The target is a MoaD/ThiS family protein from a Candidatus Bathyarchaeota archaeon. Its binding site combines a charged helix with neighbouring strand and loop residues, several of them hydrophobic.

Target sequence: MVTVYVEFRGEAKRRLGIDKLTVELPENASFIELLEELERKFGWSFKDEFVDESTGSLNSKVVVLVNKTPLRRDFRLLKLKNGDTVVLFPHTVCGG

The binder is an antibody Fv, starting from: VH: QVQLVQSGAELKKPGSSVKVSCKASGYTSTDLSMNWVKQAPGQGLEWIGRILPAVSLPHYNQDFKDKATLTVDKSTNTAYMELSSLRSEDTAVYYCARERHNALGDWGQGTLVTVSS VL: DIQMTQSPSTLSASVGDRVTITCKASENVAYYLSWYQQKPGKAPKLLIYGTSSLDTGVPSRFSGSGSGTDFTLTISSLQPDDFATYYCGQYRSTTSTFGQGTKVEVK

Structure prediction before any mutation:
């Protein structure tokens, strides 16, 4: 098991009512597996929000940082490690 | 290390309700769900549901959706399960169990609920 | 819901025996498979999580294996303290389920 620290920013923070969550994942878990674990915990479609289903790429309107480095379009190759910090910034538009 | 202490045994009449508490002490985290499990006399374990304390978000076994209501008081680190419209088949030991390692890692001592006329 | 089926329902064994209990899931549960031990009048106790990882304080004679839908709990040399009922459980979906249990009793 690896421990990952998730930070929710912008609309995700407002929607969920929290800014941080500690998540346990299997060894060598992918970003997709992180999103699936968040869906299991919250019942919200994080995968639909962050992954563009038509292209299989990261949604162009979101920001994801892994250890302060922006996640790239080839995110499917990423393996999360123990202690990684993942910042989820869904839609960047400010609004009520 | 988490210790879960449940409220005491209950003797109830059919048609009434009961609220079982589960207080967590020691290191606690609102990021780990509290689960509830039923064990009728001589029977196996049956998962009732879980609640994520950070946002008070429950998920239920379909068989218990109209029977159980899960809540949490984050200020006291106490989870609650209310059982409504009690019937004799609701007689069981009810456990709370805290998530750890994507499993039910820490268990309360159990609360016997007996429903009889 | 993911159905969990254990075999056997009851197992008679002697101290020193190798004991094997199987658990079959209706869907892939992968590392979300756990094993629990319960003695009469006591709460269940987590033995194994993530298919094969021993919980703290669990003796090394316990081991878990398997993948996908087929999982095994093994006790390499049964001790007197191991006569109990064992359950598998899954935590993969928003709902959790247990196997029906396997009672290990003295022969």
């Amino acid at each position: 098991m690896v421990t990952v620290y998730v930070e929710f920013r912008g609309e995700a923070k407002r929607r969920l009512g929290i800014d941080k969550l500690t998540v346990e994942l299997p060894e060598n878990a992918s970003f997709i597996e992180l999103l699936e674990e968040l869906e299991r915990k919250f019942g919200w479609s994080f995968k639909d929000e962050f992954v563009d289903e038509s292209t299989g790429s990261l949604n162009s309107k979101v920001v994801v940082l892994v250890n302060k480095t922006p996640l790239r379009r080839d995110f499917r190759l990423l393996k999360l490690k123990n202690g990684d910090t993942v910042v989820l910034f869904p839609h960047t538009v400010c609004g009520g | 290390q988490v210790q879960l202490v449940q409220s005491g045994a209950e003797l109830k009449k059919p048609g009434s309700s009961v609220k079982v508490s589960c207080k967590a002490s020691g290191y606690t985290s609102t990021d780990l769900s509290m689960n509830w499990v039923k064990q009728a006399p001589g029977q196996g374990l049956e998962w009732i549901g879980r609640i994520l304390p950070a946002v008070s978000l429950p998920h239920y076994n379909q068989d218990f959706k109209d029977k159980a209501t899960l809540t949490v008081d984050k200020s006291t680190n106490t989870a609650y399960m209310e059982l409504s419209s009690l019937r004799s088949e609701d007689t069981a030991v009810y456990y709370c169990a805290r998530e750890r390692h994507n499993a039910l890692g820490d268990w309360g001592q159990g609360t016997l609920v007996t429903v009889s006329s | 819901d993911i159905q969990m089926t254990q075999s056997p329902s009851t197992l008679s064994a002697s101290v020193g025996d190798r004991v094997t209990i199987t658990c079959k899931a209706s869907e892939n549960v992968a590392y979300y498979l756990s094993w629990y031990q319960q003695k009469p009048g006591k709460a269940p106790k987590l033995l194994i999580y993530g298919t094969s990882s021993l919980d703290t304080g669990v003796p090394s004679r316990f081991s878990g294996s398997g993948s996908g839908t087929d999982f095994t709990l093994t006790i390499s040399s049964l001790q007197p303290d191991d006569f109990a009922t064992y359950y598998c459980g899954q935590y993969r979906s928003t709902t959790s389920t247990f196997g029906q249990g396997t009672k290990v009793e003295v022969k």

Binder residues are marked heavy or light and numbered sequentially along each chain, not by an antibody scheme; unmarked residues are the target's. Each trial makes replacements in the baseline, the best design so far. All structures and effects come from computation, not from experiment.

Problem: What follows from changing light Tyr31 to His in CDR-L1 and light Thr94 to Ser in CDR-L3?

Solution: The modelled interaction gets much weaker. Light Tyr31 has no steady partner, while light Thr94 rests against Arg40. Serine lacks a methyl group that may help there, but the variant cannot be placed reliably, and neither replacement can be singled out.

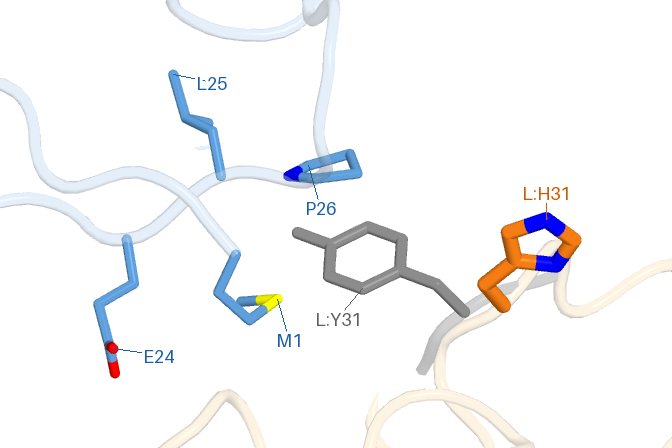
Light Tyr31 to His, overlaid on the earlier pose near Met1, Glu24, Leu25 and Pro26, with the old side chain gray, the new orange and target residues blue. These views use one predicted model apiece and draw its polar contacts as dashes; a bond that most other predictions lack is treated as absent in the text.

Problem: How does the design fare with heavy His101 to Thr in CDR-H3 and light Arg92 to Met in CDR-L3?

Solution: Its modelled interaction is far weaker. In the baseline, heavy His101 hydrogen-bonds to Glu24 and light Arg92 forms a salt bridge with Glu36. No dependable complex emerges, but threonine may be too short, and methionine has no charge to offer.

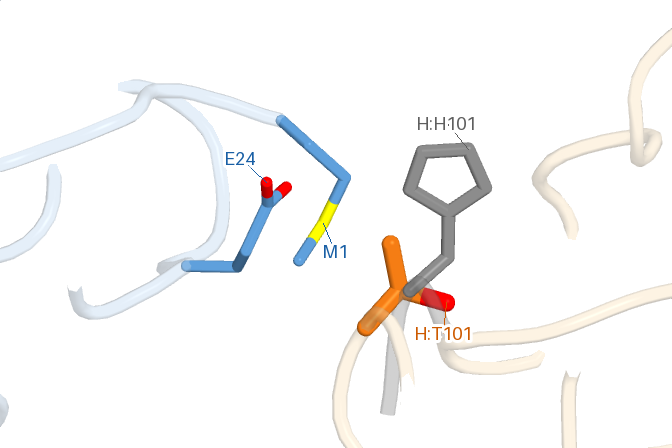
Heavy His101 to Thr, with Met1 and Glu24.

Problem: What if CDR-H2 takes both heavy Arg50 to Asp and heavy Leu57 to Gly?

Solution: The pair greatly weakens the modelled interaction. Heavy Arg50 sits near the similarly positive Arg40, so aspartate looks attractive, but glycine removes the side chain that heavy Leu57 lays against Phe42. That loss may outweigh any charge benefit, though the new arrangement is uncertain and either replacement could be responsible.

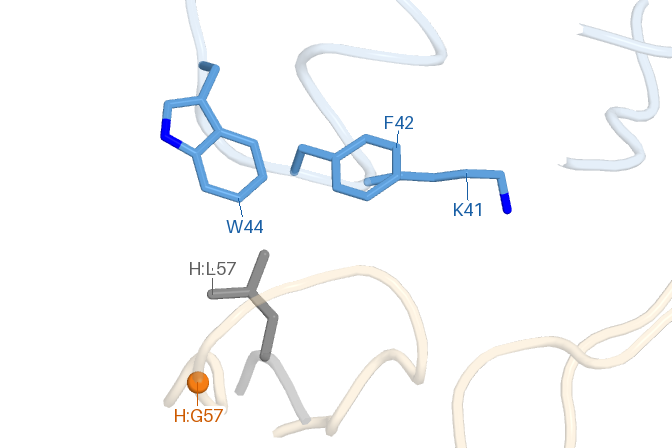
Heavy Leu57 to Gly, overlaid on the earlier pose near Lys41, Phe42 and Trp44.

Problem: What does heavy Leu52 to Asp, in CDR-H2, do alone?

Solution: It leaves the modelled interaction much weaker. Heavy Leu52 also presses against Phe42, and the variant finds no convincing placement. A charged group probably suits this aromatic surface poorly.

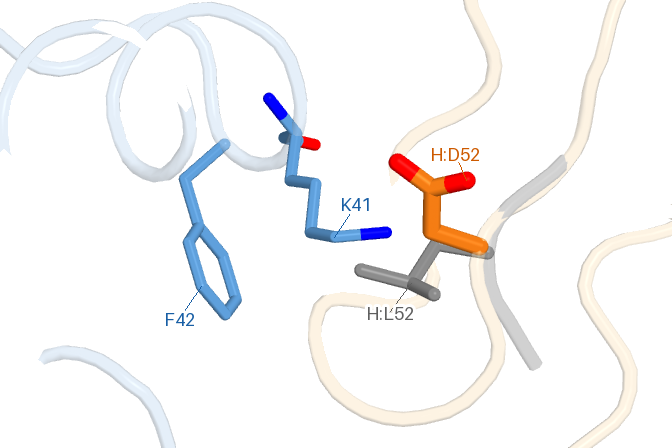
Heavy Leu52 to Asp, overlaid on the earlier pose near Lys41 and Phe42.

Problem: How do light Arg92 to Glu and light Thr94 to Glu play out in CDR-L3?

Solution: The modelled interaction weakens sharply. The old residues meet Glu36 and Arg40 respectively; the new contacts cannot be established. Reversing the charge at light position 92 plausibly turns attraction to Glu36 into repulsion, although its share is not isolated.

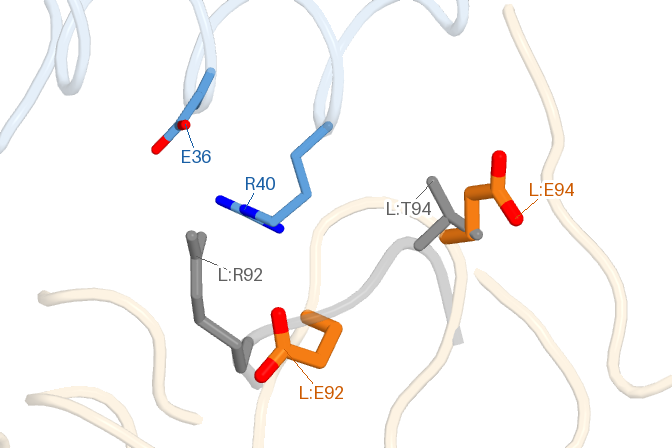
Light Arg92 to Glu and light Thr94 to Glu, overlaid on the earlier pose near Glu36 and Arg40.

Problem: What comes of light Tyr91 to Thr, also in CDR-L3?

Solution: The modelled interaction gets stronger, and this variant becomes the baseline. Where tyrosine leans on Arg40, light Thr91 hydrogen-bonds to it through its own backbone, and light Tyr32 now touches Arg40 too. The replacement may let the loop settle differently around the arginine.

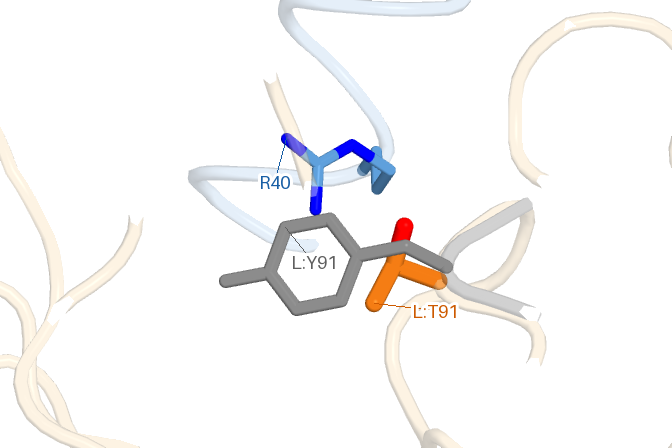
Light Tyr91 to Thr, with Arg40.

Problem: What is the effect of heavy His101 to Gln in CDR-H3?

Solution: A much weaker modelled interaction results. Glutamine keeps the backbone hydrogen bond to Glu24 but loses histidine's side-chain bond, and heavy Glu99 loses its salt bridge with Lys41. New contacts of glutamine with Met1 and heavy Asp31 with Thr22 do not compensate, suggesting that histidine's fit to Glu24 matters.

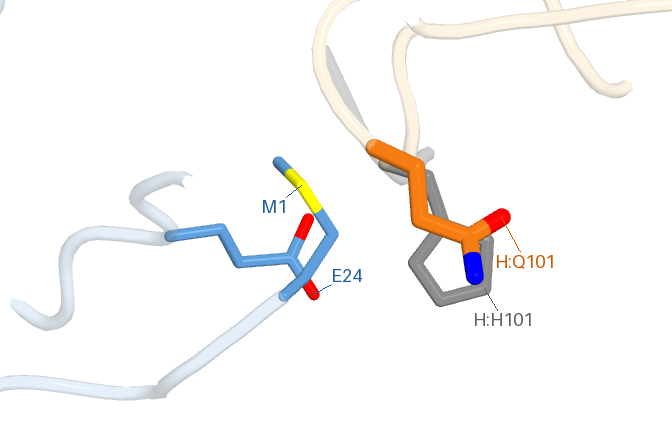
Heavy His101 to Gln, with Met1 and Glu24.

Problem: How does light Thr94 to Arg fare in CDR-L3?

Solution: The modelled interaction becomes far weaker. A compact residue against Arg40 gives way to a long, positive one. Charge crowding in this baseline is possible, but there is no reliable structure to confirm it.

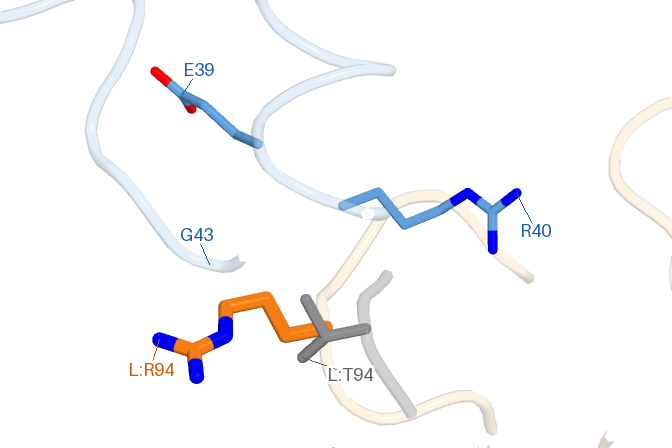
Light Thr94 to Arg, with Glu39, Arg40 and Gly43.

Problem: What happens with heavy Ser33 to Asp in CDR-H1 plus light Thr94 to Arg?

Solution: Together they make the modelled interaction stronger, and both enter the baseline. Heavy Ser33 has no steady contact, whereas aspartate forms a salt bridge with Lys41. Light Arg94 lies against Arg40 and Gly43 and hydrogen-bonds to the Arg40 backbone. Heavy His59 lets go of Lys41, and heavy Asn102 and light Tyr32 lose their links to Arg40. Since the arginine alone does badly, the aspartate appears to make it workable, perhaps by balancing charge.

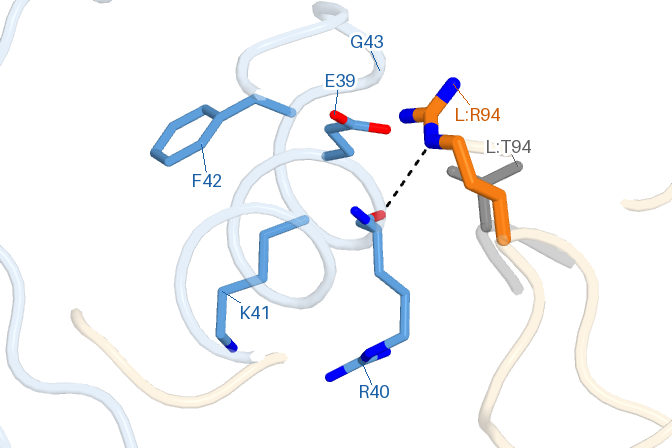
Light Thr94 to Arg, with the target stretch from Glu39 to Gly43.

Problem: What does light Ala30 to Lys do in CDR-L1?

Solution: The modelled interaction is essentially unchanged, so alanine stays. Lysine forms salt bridges with Glu33 and Glu36 where alanine has no lasting contact. The cost of shedding water and fixing a flexible side chain may cancel the gain.

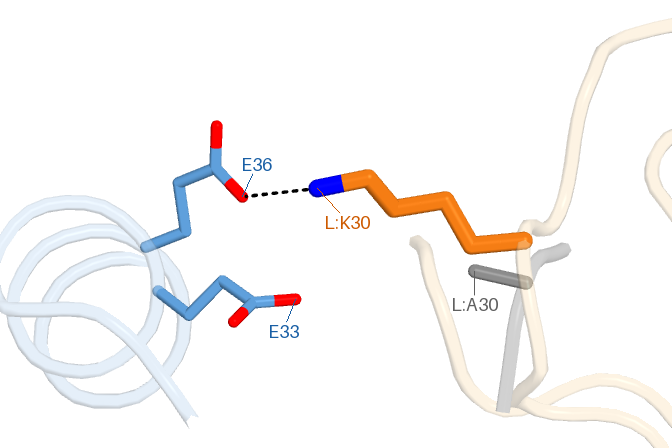
Light Ala30 to Lys, with Glu33 and Glu36.

Problem: What results from light Tyr31 to Met together with light Thr91 to Gln?

Solution: The modelled interaction holds about level, and neither is kept. Light Tyr31 by now touches Pro26; methionine does not, but light Tyr32 takes up that contact. Glutamine preserves the backbone bond to Arg40, while heavy Asn102 shifts its hydrogen bond from Glu24 to Glu37. These exchanges seem to balance.

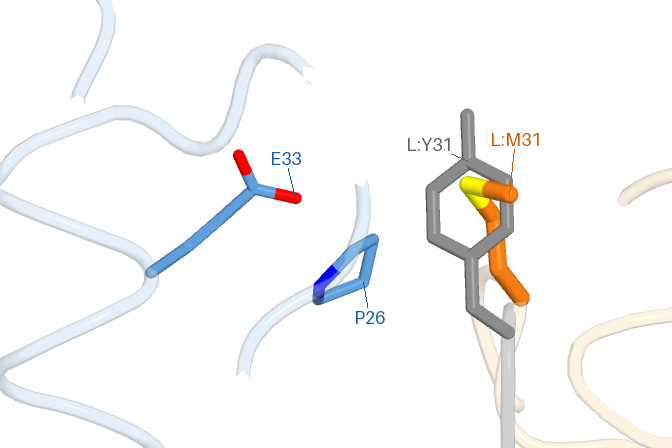
Light Tyr31 to Met, with Pro26 and Glu33.

Problem: How does the design respond to light Thr91 to Trp?

Solution: Its modelled interaction stays much the same, and threonine remains. Tryptophan also bonds to Arg40 through its backbone, which may explain the tolerance, while heavy Asn102 again switches partners and heavy Glu99 loses Lys41. Small size therefore cannot by itself explain threonine's advantage over tyrosine.

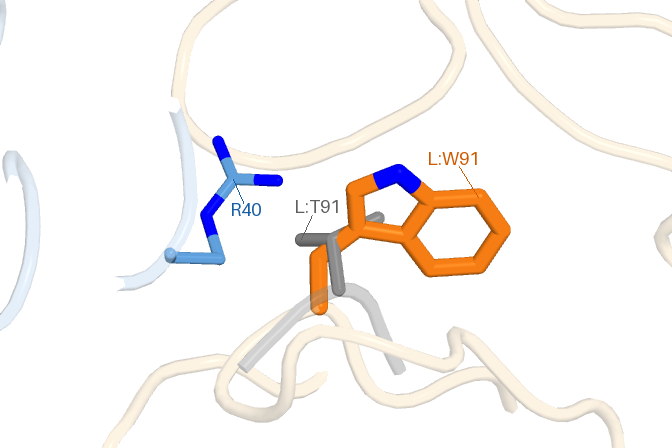
Light Thr91 to Trp, with Arg40.

Problem: What follows from heavy Asp33 to Ala with light Thr51 to Ile in CDR-L2?

Solution: The modelled interaction gets much weaker. Alanine gives up the Lys41 salt bridge, and light Arg94 loses its hold on Arg40. Light position 51 has no steady contact either way, so losing the aspartate is the likelier cause, though it is not tested separately here.

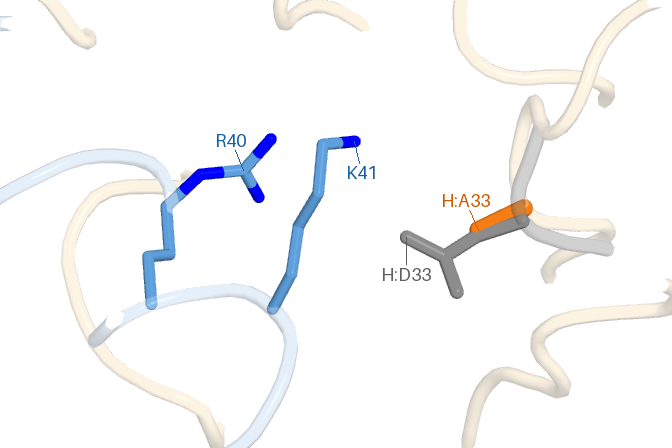
Heavy Asp33 to Ala, with Arg40 and Lys41.

Problem: What comes of heavy Asp31 to Ser in CDR-H1?

Solution: There is little change in the modelled interaction, and the baseline stands. Serine drops one hydrogen bond to Thr22 but still rests on Leu21 and Thr22 and bonds to the Thr22 backbone and Lys41. Heavy Ala54 also gains contact with Ile18. Negative charge seems dispensable here.

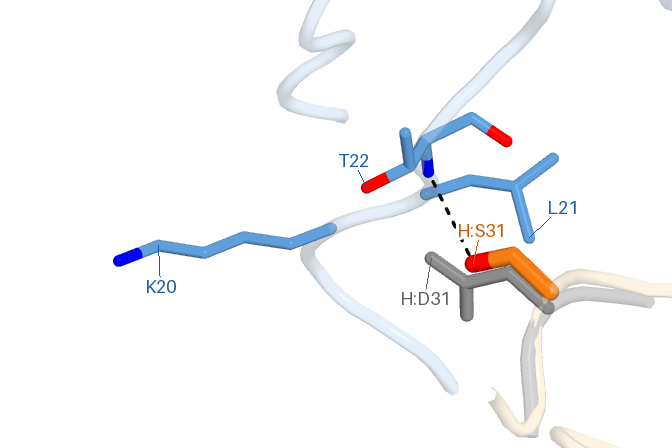
Heavy Asp31 to Ser, with Lys20, Leu21 and Thr22.

Problem: How do heavy Leu52 to Lys and light Tyr31 to Asn fare together?

Solution: They weaken the modelled interaction greatly. The old side chains cover Phe42 and Pro26 respectively, and the variant has no trustworthy placement. The earlier aspartate result suggests that charge at heavy position 52 is unwelcome, but the light replacement may contribute.

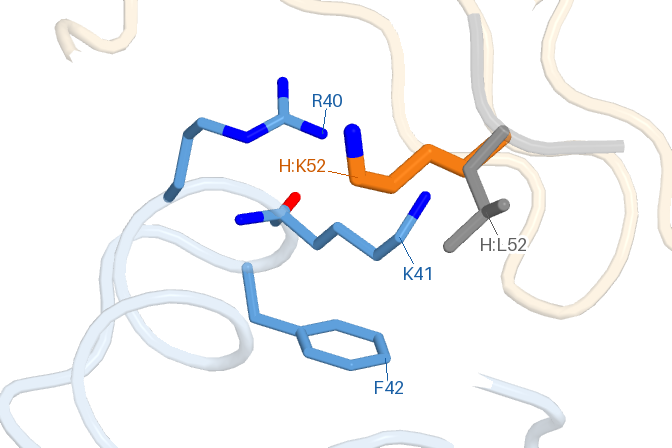
Heavy Leu52 to Lys, overlaid on the earlier pose near Arg40, Lys41 and Phe42.

Problem: What about light Tyr49 to Leu in the framework, with light Ser93 to Gln in CDR-L3?

Solution: The modelled interaction gets weaker. Leucine loses tyrosine's contact with Met1, while light position 93 only grazes Arg40 either way. Heavy Asn102 and light Arg94 lose hydrogen bonds to the target backbone, although heavy His59 and heavy His101 gain contacts. Lost Met1 packing is a plausible but unproven cause.

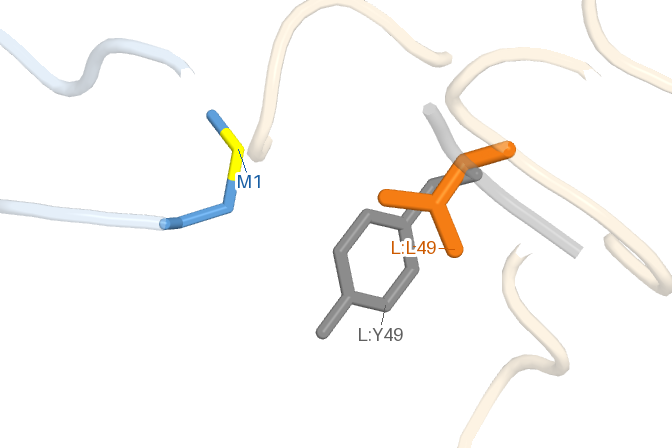
Light Tyr49 to Leu, with Met1.

Problem: What is the effect of heavy Asn102 to Leu in CDR-H3?

Solution: The modelled interaction grows stronger, and leucine joins the baseline. Asparagine touches Met1 and hydrogen-bonds to the Glu24 backbone; leucine instead nestles against Met1, Leu25 and Pro26. Light Tyr32 also reaches Pro26, and light Arg94 bonds to the Glu39 backbone. Covering this hydrophobic patch appears worth more than the lost hydrogen bond.

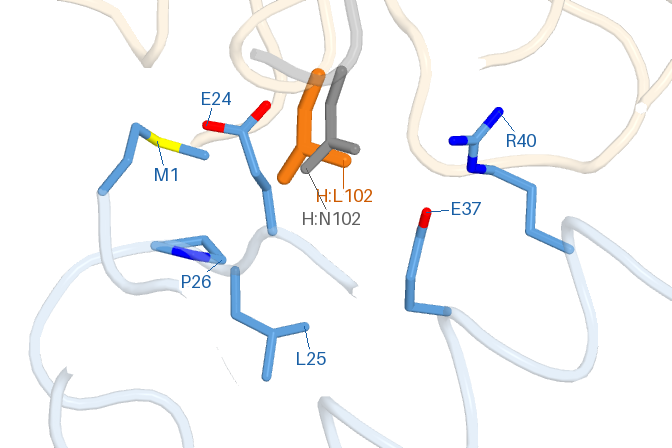
Heavy Asn102 to Leu, with Met1, Glu24, Leu25, Pro26, Glu37 and Arg40.

Problem: What does heavy Gly105 to Ala do in CDR-H3?

Solution: It leaves the modelled interaction about the same, so glycine stays. Neither residue steadily contacts the target, and heavy Glu99 loses its bridge to Lys41 without evident cost.

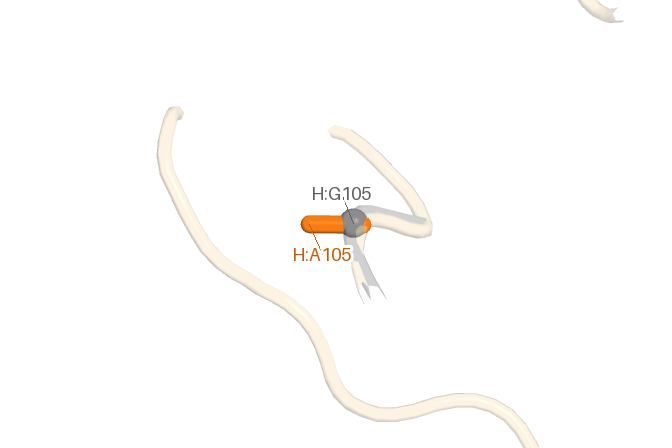
Heavy Gly105 to Ala, with no target residue near enough to draw.

The best design carries heavy Ser33 to Asp, heavy Asn102 to Leu, light Tyr91 to Thr and light Thr94 to Arg. Its interface is confidently predicted, and its modelled interaction is far stronger than the starting design's.

Final sequence: VH: QVQLVQSGAELKKPGSSVKVSCKASGYTSTDLDMNWVKQAPGQGLEWIGRILPAVSLPHYNQDFKDKATLTVDKSTNTAYMELSSLRSEDTAVYYCARERHLALGDWGQGTLVTVSS VL: DIQMTQSPSTLSASVGDRVTITCKASENVAYYLSWYQQKPGKAPKLLIYGTSSLDTGVPSRFSGSGSGTDFTLTISSLQPDDFATYYCGQTRSRTSTFGQGTKVEVK

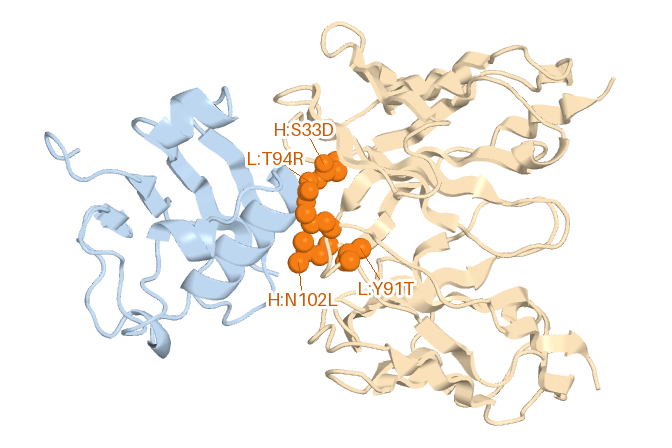
The final complex, with the target pale blue, the binder pale orange and side chains that differ from the start as orange spheres.

The predictions favor hydrophobic cover at two patches: heavy Leu52 and heavy Leu57 on Phe42, and heavy Leu102 on Met1, Leu25 and Pro26, flanked by light Tyr49 and light Tyr32. They also favor matched polar partners: heavy His101 for Glu24, light Arg92 for Glu36, and acidic heavy Asp33 for Lys41. Light Arg94 suits the backbone at Glu39 and Arg40, but only alongside that aspartate in these trials. At light position 91, threonine, glutamine and tryptophan all support a backbone bond to Arg40.

They disfavor charge at heavy position 52, replacing heavy His101 and, on the evidence of paired replacements, acidifying CDR-L3 or trimming the side chains over Phe42 and Met1. Extra salt bridges from light position 30 bring no clear predicted gain.